Biochemist: The target is acylphosphatase.
Target sequence: MGRKSIKARIIGSVQGVGFRWHIYTKAKNLGLRGYVRNLKDGTVEAVFSGDDDKVEKMLEHCYKGPSYALVNRVDIENVDKVSEKGFEIRL
Starting binder, a nanobody numbered straight along its chain: EVKLVESGGGLVQPGGSLRLSCAASGSVSILALMGWYRQTPGKQRDLVADIAYDGDANYGDSVKGRFTISRDNTKNTVYLQMNSLKPEDTAVYYCYGLTMGDDAYWGQGTQVTVSS
Everything said here about structure and binding is inferred by computation; none of it has been observed in an experiment.

Biochemist: The first round is D54E. Asp54 sits in CDR2, the second binding loop, where it hydrogen-bonds to the target's Tyr24 and forms a salt bridge with the target's Lys28. True or false: D54E would boost the binder's affinity for the target?

Structural biologist: False; predicted affinity goes down, and by a lot. The model gives no dependable placement for Glu54, so its new contacts can't be described. The charge is the same but the side chain is longer, so the extra length may be what fits badly. The starting design remains the working design.

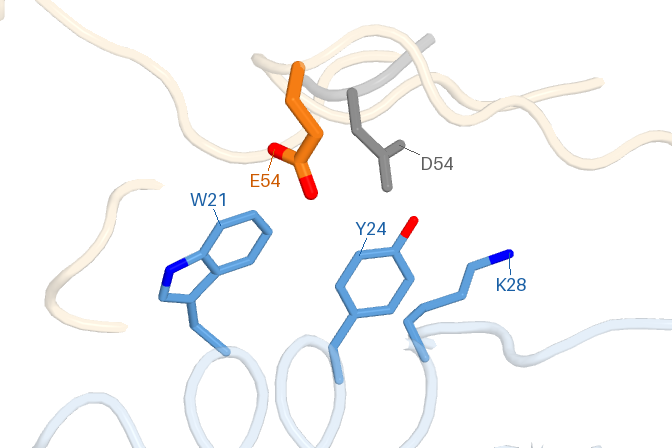
Close-up of D54E, with the old side chain in gray, the new one in orange and the target's Trp21, Tyr24 and Lys28 in blue. Throughout, dashed lines are the polar contacts of just the one model drawn; the description keeps to bonds found in a majority of the models.

Biochemist: Next is D102Q, in CDR3. Asp102 lies against the target's Gly16, Gly18 and Arg20, and it pairs with Arg20 in a salt bridge. Evaluate D102Q: better binder, worse binder, or equivalent?

Structural biologist: A much worse binder, by prediction. Gln102 has no pose worth reading. Glutamine is polar but uncharged, so it can't form the salt bridge with Arg20, and that probably matters here. The substitution is dropped.

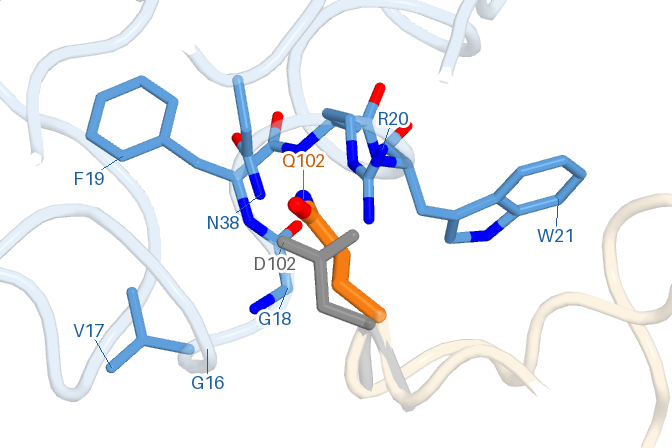
Close-up of D102Q, laid onto the earlier design's pose, with the target's Gly16, Val17, Gly18, Phe19, Arg20, Trp21 and Asn38.

Biochemist: This round makes two substitutions, L33M/D56V. Leu33, in CDR1, rests on the target's Ile89. Asp56, in CDR2, forms a salt bridge with the target's Lys28. Say whether L33M/D56V raises binding.

Structural biologist: It doesn't; the prediction is that it lowers it. Neither new side chain is placed reliably. Valine has no charge to offer Lys28, which is a plausible cause, but the two changes came together and the blame can't be divided. The working design is unchanged.

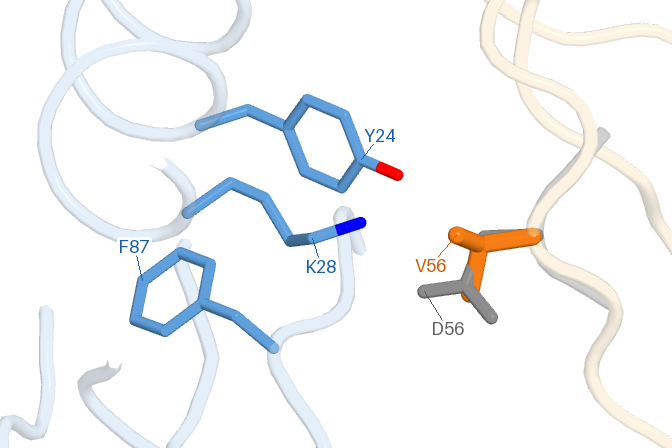
Close-up of D56V, with the target's Tyr24, Lys28 and Phe87.

Biochemist: Now L98D, in CDR3. Leu98 lies against the target's Arg20 and Ile89. Would the binder bind better or worse after L98D?

Structural biologist: Far worse, according to the model. There is no trustworthy pose for Asp98. An acid might be expected to suit Arg20, but it would also put a charge beside greasy Ile89, and that cost may dominate. Leu98 stays.

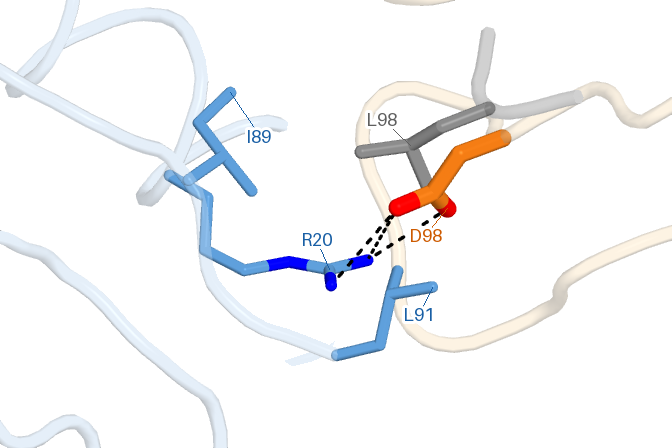
Close-up of L98D, with the target's Arg20, Ile89 and Leu91.

Biochemist: Two CDR3 residues change in this round, M100L/D102N. Met100 sits on the target's Trp21, and Asp102 has the glycine contacts and the Arg20 salt bridge we discussed. Does binding survive M100L/D102N intact?

Structural biologist: No, it is predicted to weaken severely. Neither residue's new position can be trusted. Asparagine is nearly the size of aspartate but lacks its charge, so losing the salt bridge is again a likely factor. What M100L does by itself can't be told from this pair. Both substitutions are discarded.

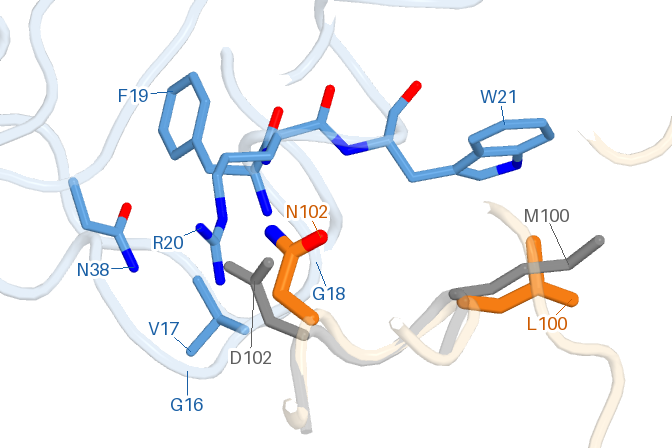
Close-up of M100L/D102N, laid onto the earlier design's pose, with the target's Gly16, Val17, Gly18, Phe19, Arg20, Trp21 and Asn38.

Biochemist: The next substitution is L31Y, in CDR1. Leu31 has no steady contact with the target. Imagine a version of this binder that differs from the working design only by L31Y. How would its affinity for the target compare?

Structural biologist: Higher than the reference, the model expects. Tyr31 makes no steady contact with the target either. Elsewhere, the binder's Asp54 now also lies against Tyr24, while Leu98 loses Ile89 and Asp102 keeps its salt bridge but no longer packs against Arg20. Those shifts don't explain the gain. L31Y is carried forward.

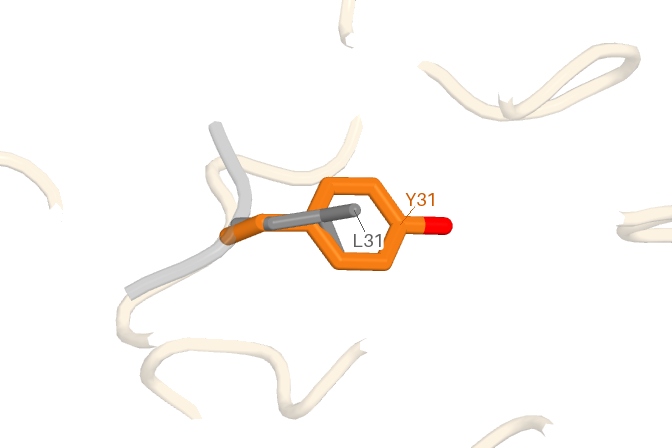
Close-up of L31Y, where no target residue is close enough to be drawn.

Biochemist: On that new working design comes D54G/L98M. Asp54 hydrogen-bonds to the target's Tyr24, lies against it, and forms a salt bridge with Lys28. Leu98 rests on Arg20. True or false: D54G/L98M would boost the binder's affinity for the target?

Structural biologist: True, predicted affinity goes up. Gly54 hydrogen-bonds to Tyr24 through its own backbone, and Met98 reaches Arg20 and Leu91. Nearby, Ile30 gains Trp21, Leu33 gains Leu91 and Ala52 gains Ile89, whereas Asp102 loses its packing on Gly18 and Trp106 its packing on Leu91. The binder's Asp56 still pairs with Lys28, which may be why Asp54's charge can be spared. The credit belongs to the pair, and both substitutions are kept.

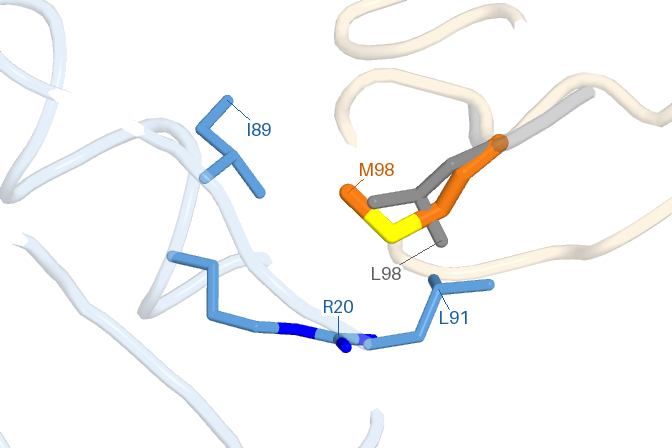
Close-up of L98M, with the target's Arg20, Ile89 and Leu91.

Biochemist: Next, G101L in CDR3. Gly101 makes only slight contact with the target's Gly16, Val17 and Gly18. Evaluate G101L: better binder, worse binder, or equivalent?

Structural biologist: A far worse binder, as modelled. Leu101 can't be placed with any assurance. Glycine has no side chain and leucine has a bulky one, so crowding against that target loop is a reasonable suspicion. Gly101 is retained.

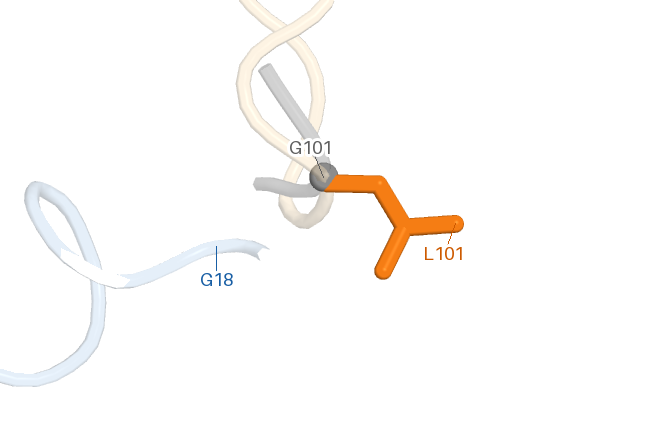
Close-up of G101L, with the target's Gly18.

Biochemist: The same substitution returns with a partner, as D50E/G101L. Asp50, in CDR2, only grazes the target's Ile89, and Gly101 is as before. Say whether D50E/G101L raises binding.

Structural biologist: It doesn't; it is predicted to lower it greatly. The pose is unreliable at both positions. G101L alone already had a large predicted cost, so this result fits, but it says little about D50E. The working design stands.

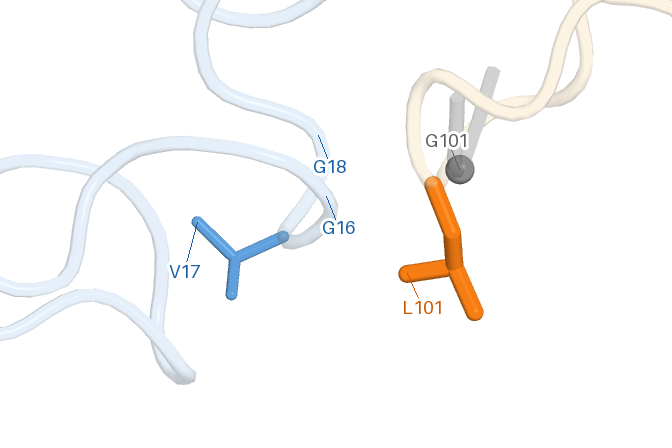
Close-up of G101L from the D50E/G101L round, with the target's Gly16, Val17 and Gly18.

Biochemist: Now A57T, in CDR2. Ala57 brushes the target's Glu88 and does little else. Would the binder bind better or worse after A57T?

Structural biologist: Worse, apparently, though the predicted drop is not among the largest. Thr57 brushes Glu88 just as alanine did, so the contacts don't account for the loss. Ala57 stays.

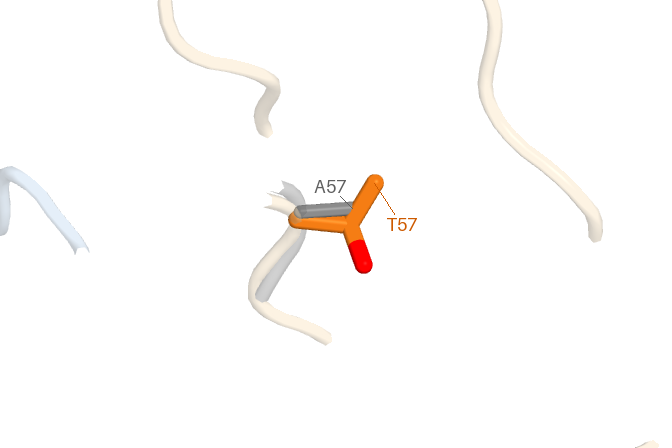
Close-up of A57T, where no target residue is close enough to be drawn.

Biochemist: Here D50E is tried alone. Asp50 still has just its marginal contact with the target's Ile89. Does binding survive D50E intact?

Structural biologist: No, it weakens sharply in the prediction. No usable pose emerges for Glu50. The charge is kept, so the added length is the likelier problem. The substitution is rejected.

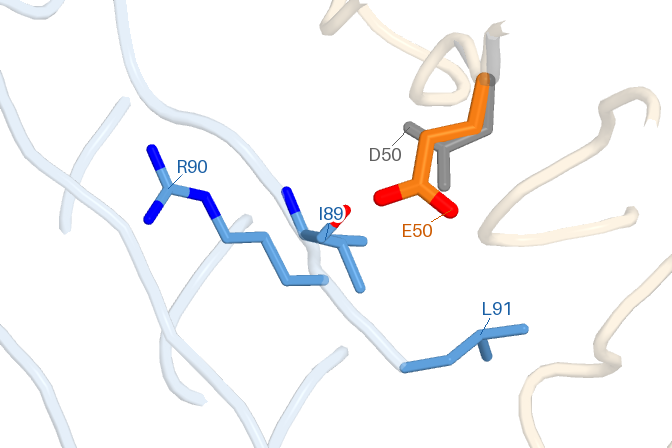
Close-up of D50E, laid onto the earlier design's pose, with the target's Ile89, Arg90 and Leu91.

Biochemist: Back to CDR3 with D102G. In the working design, Asp102's side chain hydrogen-bonds to the backbone of the target's Gly16, Val17 and Gly18, packs on Gly16 and forms the salt bridge with Arg20. Imagine a version that differs only by D102G. How would its affinity for the target compare?

Structural biologist: Much lower than the reference, the model says. The new pose is too uncertain to interpret. Glycine has no side chain, so it can supply neither the salt bridge nor those side-chain hydrogen bonds, which probably explains the fall. Asp102 remains.

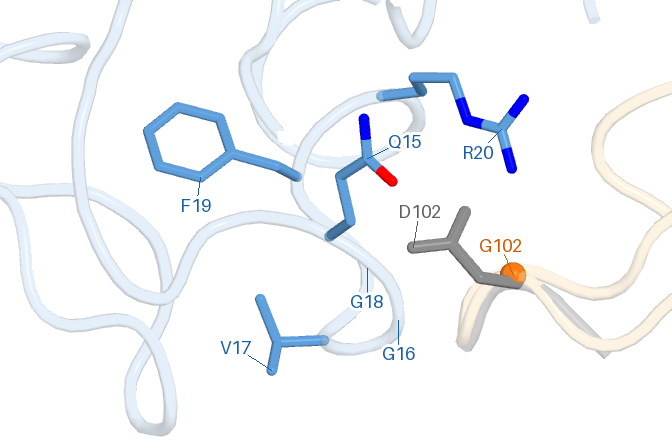
Close-up of D102G, laid onto the earlier design's pose, with the target's Gln15, Gly16, Val17, Gly18, Phe19 and Arg20.

Biochemist: The next round is M100P. Met100 lies on the target's Trp21. True or false: M100P would boost the binder's affinity for the target?

Structural biologist: True, affinity is predicted to go up. Pro100 still lies on Trp21, so the nonpolar contact survives with a smaller side chain. The contact itself doesn't show where the gain comes from. M100P joins the working design.

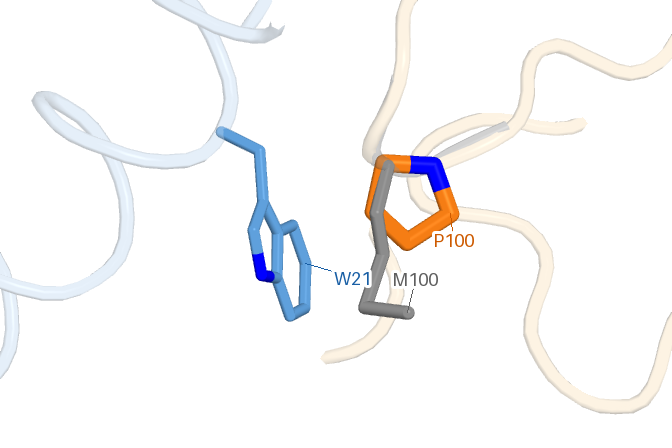
Close-up of M100P, with the target's Trp21.

Biochemist: D50E comes up again, now with Pro100 in place. Asp50's touch on the target's Ile89 is as slight as before. Evaluate D50E: better binder, worse binder, or equivalent?

Structural biologist: A far worse binder, in the model's estimate. Glu50 again lacks a credible pose. The result matches the earlier background, so the same inference holds: the longer acid probably doesn't fit. Asp50 is kept.

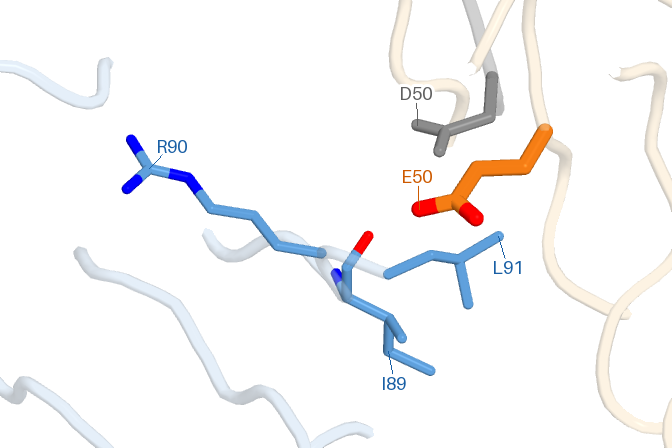
Close-up of D50E in the design carrying Pro100, with the target's Ile89, Arg90 and Leu91.

Biochemist: This time it is D50E/Y96L. Asp50 is unchanged, and Tyr96, in CDR3, packs against the target's Leu91. Say whether D50E/Y96L raises binding.

Structural biologist: It doesn't; a large loss is predicted. Neither new residue is positioned reliably. D50E is costly by itself, so this pair can't show whether leucine would serve at 96. Neither substitution is adopted.

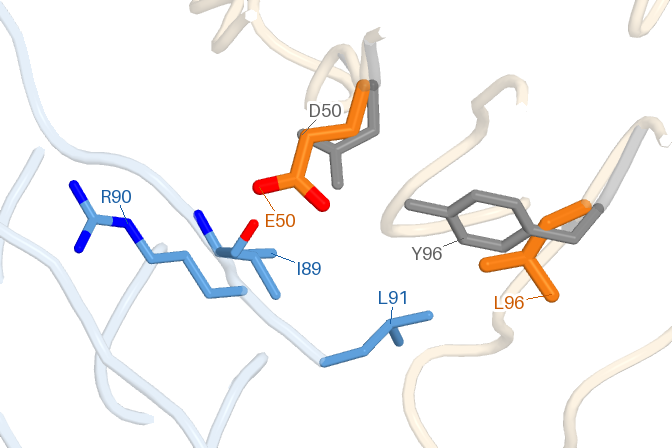
Close-up of D50E/Y96L, laid onto the earlier design's pose, with the target's Ile89, Arg90 and Leu91.

Biochemist: Next, A57T/P100R. Ala57 has its faint contact with the target's Glu88, and Pro100 sits on Trp21. Would the binder bind better or worse after A57T/P100R?

Structural biologist: Far worse, by prediction, with no clear pose for either residue. A57T alone brought a milder predicted loss, so P100R may well add to the damage, perhaps because a long, charged side chain replaces a small nonpolar one. The working design doesn't change.

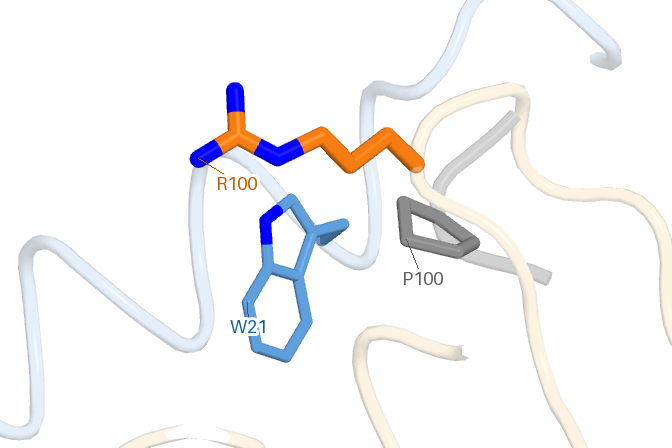
Close-up of P100R, with the target's Trp21.

Biochemist: So which design comes out best?

Structural biologist: The one carrying L31Y/D54G/L98M/M100P. It is predicted to bind far better than the start, though its modelled interface deserves only moderate confidence.
Best design: EVKLVESGGGLVQPGGSLRLSCAASGSVSIYALMGWYRQTPGKQRDLVADIAYGGDANYGDSVKGRFTISRDNTKNTVYLQMNSLKPEDTAVYYCYGMTPGDDAYWGQGTQVTVSS

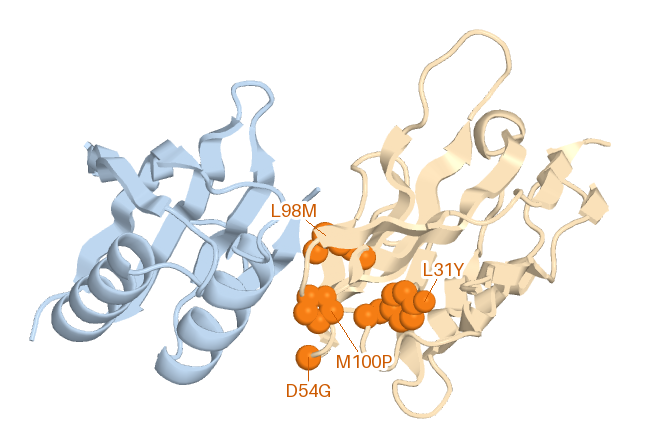
The whole final complex, with the target in pale blue, the binder in pale orange and the side chains that differ from the start as orange spheres.

Biochemist: What does this target want from a binder?

Structural biologist: The predictions favor a nonpolar and aromatic core with a few well-placed acids. The binder's Ala32, Tyr53 and Pro100 cover the target's Trp21, while Leu33, Tyr37 and Tyr96 cover Leu91. At 100, keep a compact nonpolar residue and avoid arginine, though arginine was only tried alongside A57T. At 98, methionine is favored as part of a pair, and aspartate is strongly disfavored.

Biochemist: And the charged positions?

Structural biologist: Asp102 is the clearest. Its side chain serves both Arg20 and the backbone of residues 16 to 18, and glutamine, asparagine and glycine are all predicted to fail there. Asp56 pairs with Lys28 and looks worth keeping, although its replacement was only tested together with L33M. At 54, glycine is acceptable in its pair and glutamate is not.

Biochemist: What else should a designer avoid?

Structural biologist: Lengthening Asp50 to glutamate, adding bulk at Gly101, and, less severely, putting threonine at 57. Tyrosine at 31 is favored even without touching the target, so contacts alone don't tell the whole story.